# Fitting a Nanobody to a DUF7660 Protein

The surface our binder covers is mostly helical, with a stretch of loop and the tail of the chain, and it mixes hydrophobic side chains with charged ones. It belongs to a DUF7660 domain-containing protein from Actinomycetes. All structures and effects here come from a prediction model and may not reflect real binding.

Target: MDLDSQALNMSSRADLVEFLGGLADSFATHPERWQNANLPDFLNAWAAWLEDMDGYFQNRGESVPTSASWQLIAQMLLAARVYE

Starting nanobody: QVQLQESGGGLVQSGGSLRLSCAASRNFDSIQEYGWYRQAPGNQRELVASIFMFGQTSYVDSVKGRFTISRDIAENTVYLQMNSLNPEDTAVYYCKGVELRRRGIVDYWGKGTQVTVSS

This is the structural model for those sequences.
Amino acid sequence: MDLDSQALNMSSRADLVEFLGGLADSFATHPERWQNANLPDFLNAWAAWLEDMDGYFQNRGESVPTSASWQLIAQMLLAARVYE
Amino acid sequence: QVQLQESGGGLVQSGGSLRLSCAASRNFDSIQEYGWYRQAPGNQRELVASIFMFGQTSYVDSVKGRFTISRDIAENTVYLQMNSLNPEDTAVYYCKGVELRRRGIVDYWGKGTQVTVSS
């Protein structure tokens, strides 16, 4: 199951653990797909996406999360790879 | 700068199938939404199907159950599988990508591929 599908279907802490392993493997095998490929850039992109994320959920007609969930953590990590 | 290139259009008989492809030149993973649109002569361009950043899909009612949008992340390509085609599906089909940036939303459009369904 690809990382996007894992995030979409995420429901447990164990799911997030497996997801993180896959995310690390993704960087090891396809670093060219990561626009934010060093730790400072990744962390800054993560923060920027969190600051802006209301728009993402609102544009999709979804409630803006008010607390962290395993799924939201996976979503923010995927976004942080490429958000600018 | 993302360039989108559609392929797979053509002439098909009613009841037939076609598979459209939309190849992205770069930055495939940064696009939050890919969509297929179509425009018949004399009509406005209309949304047909969307696939979102995390894999969710959406369809307009007239194609639901007949069309399937999908993607291959490794090949930077979005597909539209069109089954049970009828003459009303005749149109130019366009691929669209939507990218959210801090400075706003950026839309990318392909040049379109013609689909013609004969009766």

Numbering runs sequentially along each chain, without an antibody scheme. At the outset, the binder's CDR1 loop meets target Arg33, Gln35 and Val82. CDR2 lies against target Leu8, Tyr56, Leu78 and Ala79, and CDR3 reaches target Tyr83 and Glu84. Each step swaps binder residues in the current lead, the best design so far.

## 1. Ser30Trp

Can you tell me whether Ser30Trp makes the binder hold the target less or more avidly?

Result: Less avidly, by prediction. The small CDR1 serine rests against target Val82, whereas with tryptophan the model finds no reliable placement for the binder. The large ring probably lacks room. The starting design remains the current lead.

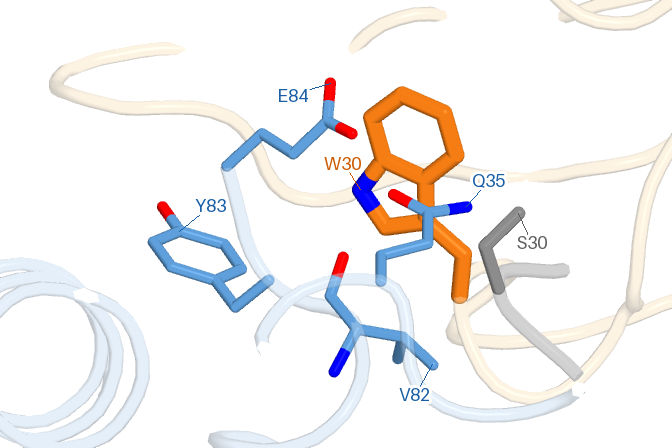
Ser30Trp near target Gln35, Val82, Tyr83 and Glu84, with the old side chain gray, the new one orange and target residues blue. Only one of the repeated predictions is pictured each time, with dashes for its possible hydrogen bonds; the description keeps to bonds found in a majority of the models.

## 2. Phe54Tyr and Gly55Arg

Should Phe54Tyr with Gly55Arg be avoided?

Result: Yes, predicted binding drops. In CDR2, Phe54 lies against target Tyr56, Gln75 and Leu78, while Gly55 only grazes target Leu8. The variant's position is too uncertain to read contacts from, and this step cannot separate the swaps. Neither is kept.

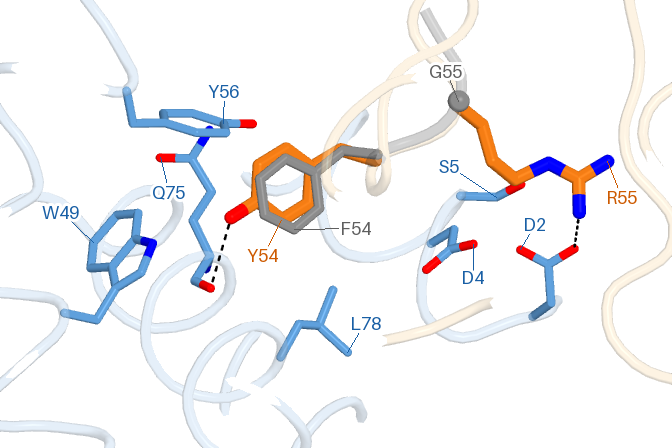
Phe54Tyr and Gly55Arg among target Asp4, Trp49, Tyr56, Gln75 and Leu78.

## 3. Glu99Gln

Is Glu99Gln harmful or helpful to the complex?

Result: Helpful, the model says. The CDR3 glutamate has no lasting partner, but glutamine hydrogen-bonds to target Glu84. An amide is about the same size, carries no charge and can donate a hydrogen bond, which likely suits this acidic neighbor. The variant becomes the current lead.

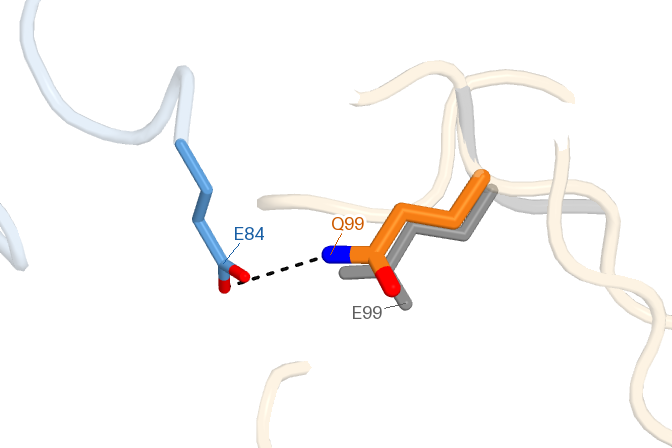
Glu99Gln beside target Glu84.

## 4. Asn27Arg and Arg102Lys

Any binding penalty from Asn27Arg with Arg102Lys?

Result: Yes, a large predicted penalty. Asn27 in CDR1 hydrogen-bonds to target Gln35. Arg102 in CDR3 lies against target Ala48 and Glu84 and hydrogen-bonds to the backbone at Asn44 and Glu84. With both replaced, no trustworthy complex emerges. Lysine preserves arginine's charge without its broad hydrogen-bonding group, but either swap could be responsible. We discard both.

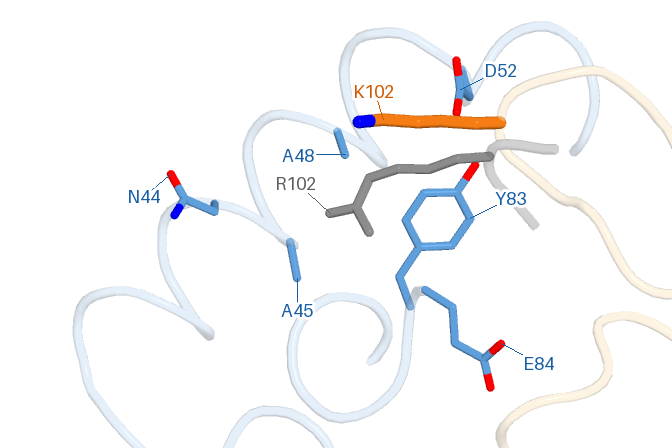
Arg102Lys with target Asn44, Ala48, Asp52, Tyr83 and Glu84.

## 5. Asp29Glu

Relative to the current lead, is the Asp29Glu variant a tighter or a looser binder?

Result: Tighter, as modelled. This CDR1 aspartate forms a salt bridge with target Arg33, while glutamate, one carbon longer, bridges both Arg33 and Arg81. The extra reach seems to outweigh the loss of hydrogen bonds from framework Ile73 and Asn76 to target Arg33. We carry Glu29 forward.

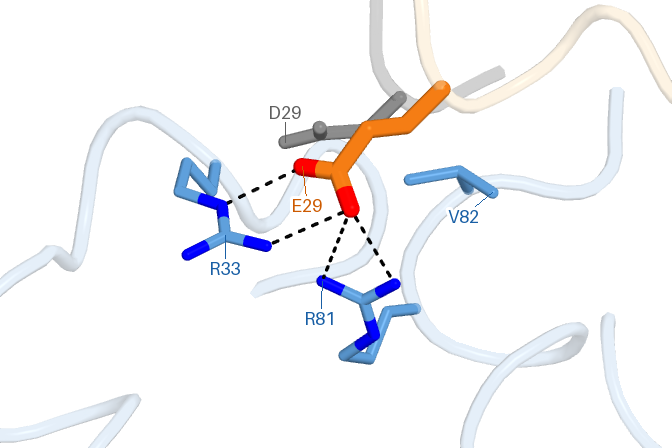
Asp29Glu with target Arg33, Arg81 and Val82.

## 6. Phe52Gln

Does the Phe52Gln variant bind less or more avidly than the current lead?

Result: Less avidly, in the prediction. Phe52 in CDR2 rests against target Arg60. Glutamine keeps that contact and even adds a hydrogen bond. Elsewhere, though, binder Glu29 loses target Arg33, Gln32 loses target Trp49, and Met53 loses target Ala79. The ring may help seat the neighboring loops, and we keep it.

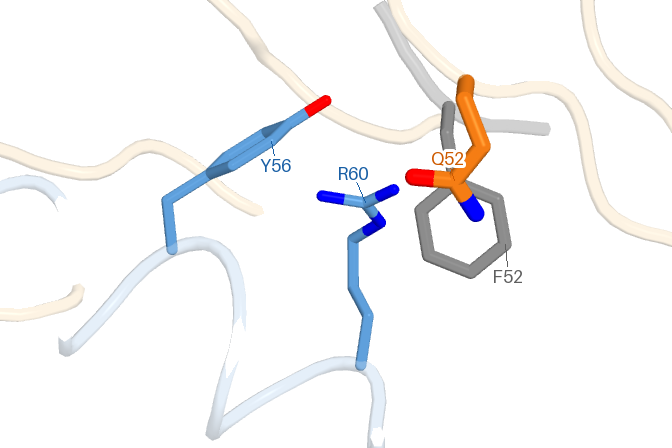
Phe52Gln with target Tyr56 and Arg60.

## 7. Phe52Leu

Should we avoid Phe52Leu?

Result: Yes, binding is expected to fall. Leucine still touches target Arg60, but binder Gln32 again leaves target Trp49, and Gln99 loses its bond to target Glu84. With both polar and aliphatic replacements losing ground, the flat aromatic shape appears to matter. Phe52 stays.

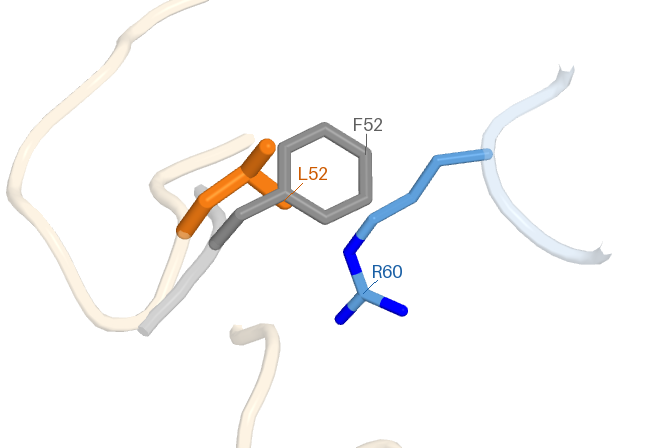
Phe52Leu beside target Arg60.

## 8. Gln56Pro and Val98Phe

Do Gln56Pro and Val98Phe together harm or help the complex?

Result: They help greatly, by prediction. In CDR2, proline retains glutamine's contact with target Leu8 and also lies against target Arg60. In CDR3, valine has no regular partner, whereas phenylalanine reaches target Asn59. New hydrogen bonds join binder Ser30 to the backbone of target Val82, binder Glu33 to target Asn59, and the Met53 backbone to target Tyr56.

Proline may stiffen its loop while phenylalanine fills a gap, but we cannot divide the credit. Both enter the current lead.

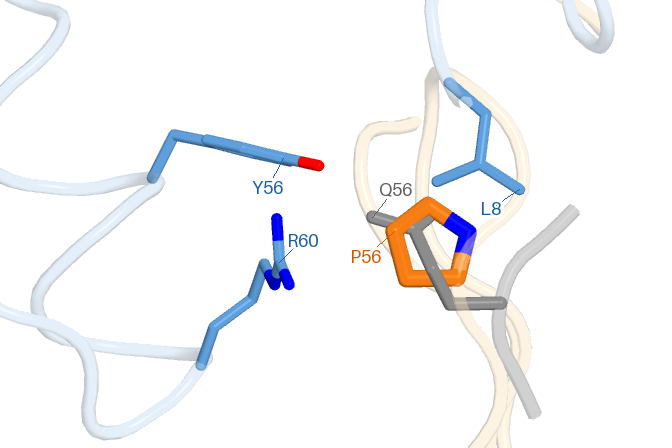
Gln56Pro with target Leu8, Tyr56 and Arg60.

## 9. Phe54Tyr

Is there a binding penalty from Phe54Tyr alone?

Result: None is predicted, and no bonus either. Tyrosine keeps phenylalanine's packing against target Tyr56, Gln75, Leu78 and Ala79, gives up Trp49, and adds backbone hydrogen bonds involving target Asp4 and Gln75. The trade looks roughly even, so Phe54 stays. This casts suspicion on Gly55Arg in step 2, although the lead has changed since then.

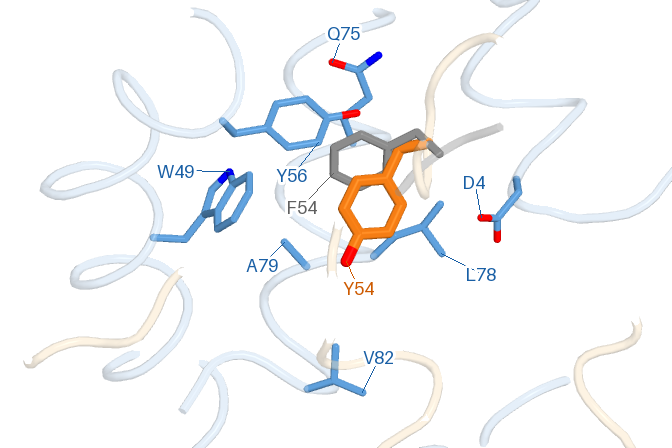
Phe54Tyr among target Asp4, Trp49, Tyr56, Gln75, Leu78 and Ala79.

## 10. Glu29Ile

Does Glu29Ile give a tighter or a looser binder than the current lead?

Result: Looser, the model predicts. Isoleucine lies against target Arg33 and Val82 and removes a negative charge near target Asp4, but it cannot form the salt bridges to Arg33 and Arg81. Hydrogen bonds from binder Ser30 and Gln99 also go. Pairing with the arginines seems worth the nearby repulsion, and Glu29 remains.

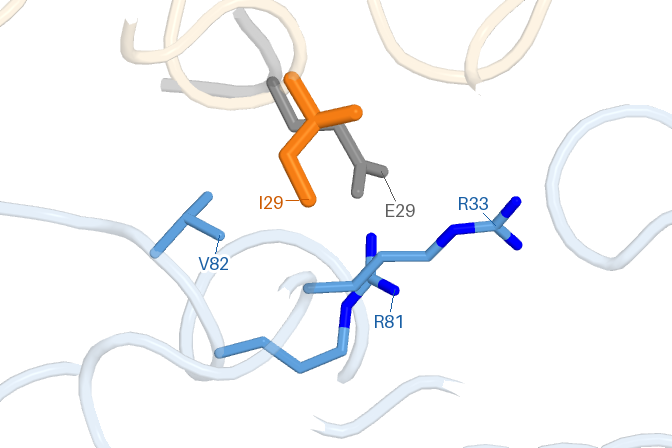
Glu29Ile with target Arg33, Arg81 and Val82.

## 11. Gln32Ser and Phe98Tyr

With Gln32Ser and Phe98Tyr, would you expect less or more avid binding?

Result: Less avid, as computed. Gln32 in CDR1 lies against target Trp49 and Tyr56, while the shorter serine only brushes Tyr56. Tyr98 meets target Asn59 just as phenylalanine does. Binder Ser30 also loses its hydrogen bonds to target Gln35 and Val82. Lost packing at position 32 is a plausible cause, though untested alone. Neither swap is kept.

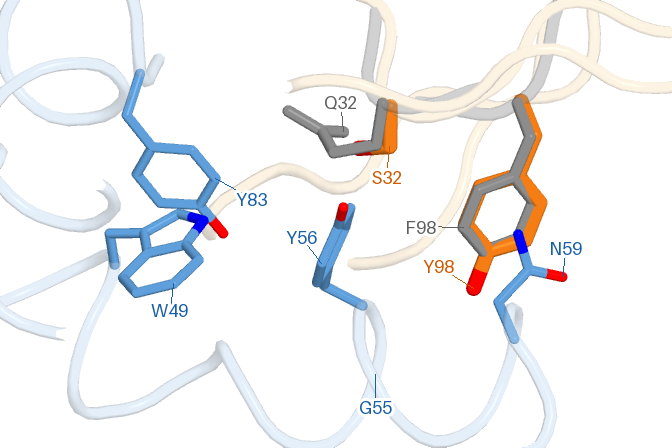
Gln32Ser and Phe98Tyr with target Trp49, Tyr56, Asn59 and Tyr83.

## 12. Phe54Met and Arg101Tyr

Is Phe54Met with Arg101Tyr a pair to avoid?

Result: Yes, modelled binding declines. Methionine keeps target Gln75 and Leu78 and picks up Ala7, but loses the ring's contacts with Trp49, Tyr56 and Ala79. In CDR3, tyrosine preserves the backbone hydrogen bond to target Tyr83 but trades arginine's salt bridge with target Glu84 for simple packing. Either loss could matter, and the current lead stands.

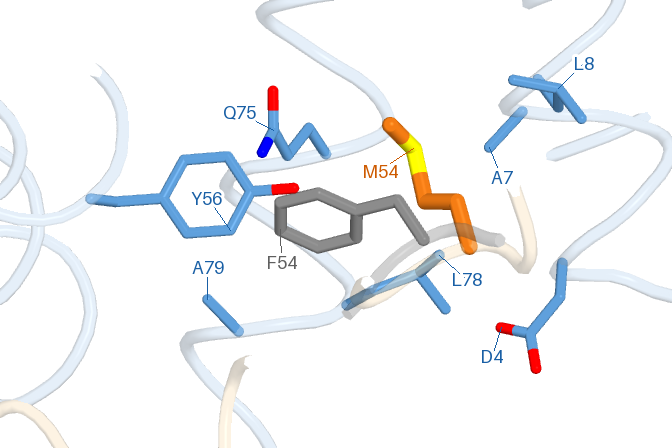
Phe54Met among target Ala7, Tyr56, Gln75, Leu78 and Ala79.

## 13. Glu29Asp and Gln99Glu

Are Glu29Asp and Gln99Glu together harmful or helpful?

Result: Very harmful, according to the prediction. Asp29 holds target Arg33 and touches Val82 but no longer reaches Arg81. Glu99 replaces a hydrogen bond to target Glu84 with a meeting of like charges. Binder Asn27 and Ser30 lose hydrogen bonds too. This undoes two earlier gains without showing each one's share, and we keep neither reversal.

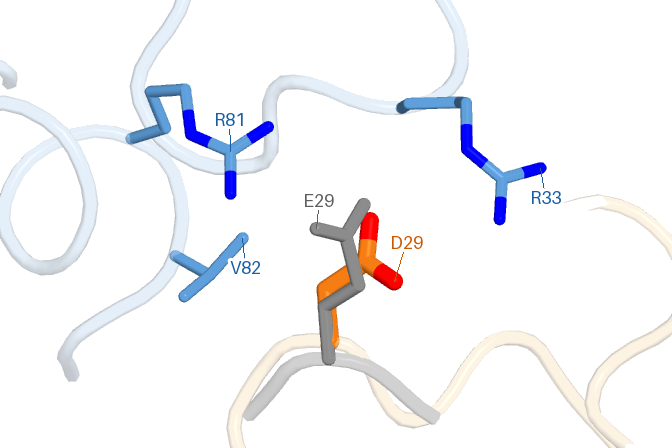
Glu29Asp with target Arg33, Arg81 and Val82.

## 14. Met53Tyr

Does Met53Tyr carry a binding penalty?

Result: Yes, the computed penalty is large. Met53 in CDR2 lies against target Trp49, and its backbone hydrogen-bonds to target Tyr56. Tyrosine loses both, instead touching target Leu78 and hydrogen-bonding to Asp4 and Arg81. Meanwhile binder Gln32 leaves target Trp49, and Ser30 loses hydrogen bonds. The rigid ring probably cannot fit where flexible methionine does, and unsettles CDR1. Met53 stays.

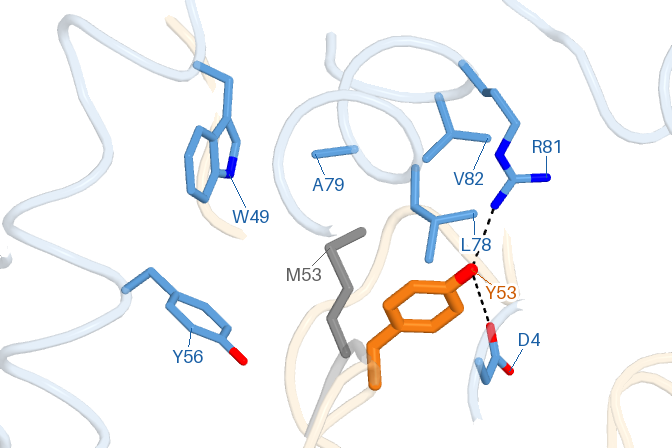
Met53Tyr with target Asp4, Trp49, Tyr56, Leu78 and Arg81.

## 15. Gly55Met

Is the Gly55Met variant tighter or looser than the current lead?

Result: Looser, by prediction. Glycine hardly touches target Leu8, while methionine reaches target Tyr56, Phe57 and Arg60. Its neighbors pay for this: binder Phe52 and Met53 lose contacts with target Tyr56, and Pro56 leaves target Arg60. A long side chain here may displace CDR2, which would also fit the arginine in step 2. We retain glycine.

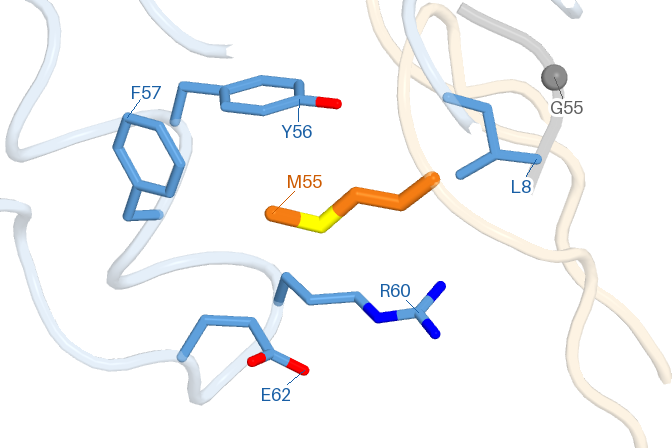
Gly55Met with target Leu8, Tyr56, Phe57 and Arg60, the old binder laid onto the new pose.

## 16. Gln99Glu

Can you tell me whether Gln99Glu alone binds less or more avidly than the current lead?

Result: Far less avidly, the model predicts. The hydrogen bond to target Glu84 gives way to like charges in close range. Binder Asn27 also loses its bond to target Glu84, and Ser30 its bond to target Gln35. Repulsion is the likely cause, in agreement with step 3, and this swap could by itself account for a large drop like that in step 13. Gln99 stays.

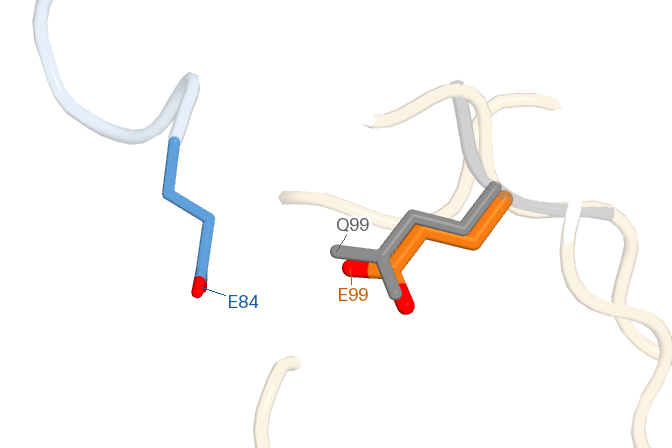
Gln99Glu beside target Glu84.

## What this target wants

The best design is the one from step 8, carrying Asp29Glu, Gln56Pro, Val98Phe and Glu99Gln. Its interface is modelled with confidence, and it is predicted to bind far better than the start.

Final nanobody: QVQLQESGGGLVQSGGSLRLSCAASRNFESIQEYGWYRQAPGNQRELVASIFMFGPTSYVDSVKGRFTISRDIAENTVYLQMNSLNPEDTAVYYCKGFQLRRRGIVDYWGKGTQVTVSS

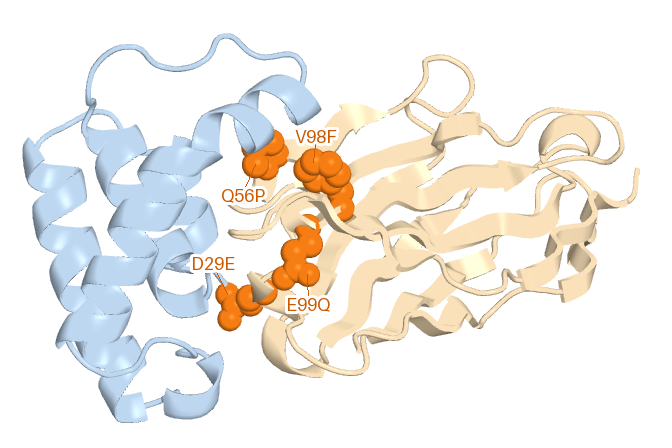
The final complex, with the target pale blue, the binder pale orange and side chains that differ from the start as orange spheres.

Around target Glu84, the predictions favor hydrogen-bond donors and positive charge. Neutral Gln99 has the clearest support, with binder Asn27, Ser30, Arg101 and Arg102 also in contact. At binder position 29, they favor an acid long enough to reach both target Arg33 and Arg81.

Across target Trp49, Tyr56, Arg60 and Leu78, they favor close packing from the binder: phenylalanine at 52, flexible methionine at 53, and phenylalanine or tyrosine at 54, with Gln32 alongside. Pro56 and Phe98, supported only as a pair, extend the fit over target Arg60 and Asn59.

The predictions argue against a negative charge at binder position 99, a bulky ring at 30 or 53, a long side chain at 55, and removing the ring at 52. On this surface, a new contact tends not to pay when it costs the neighboring residues theirs.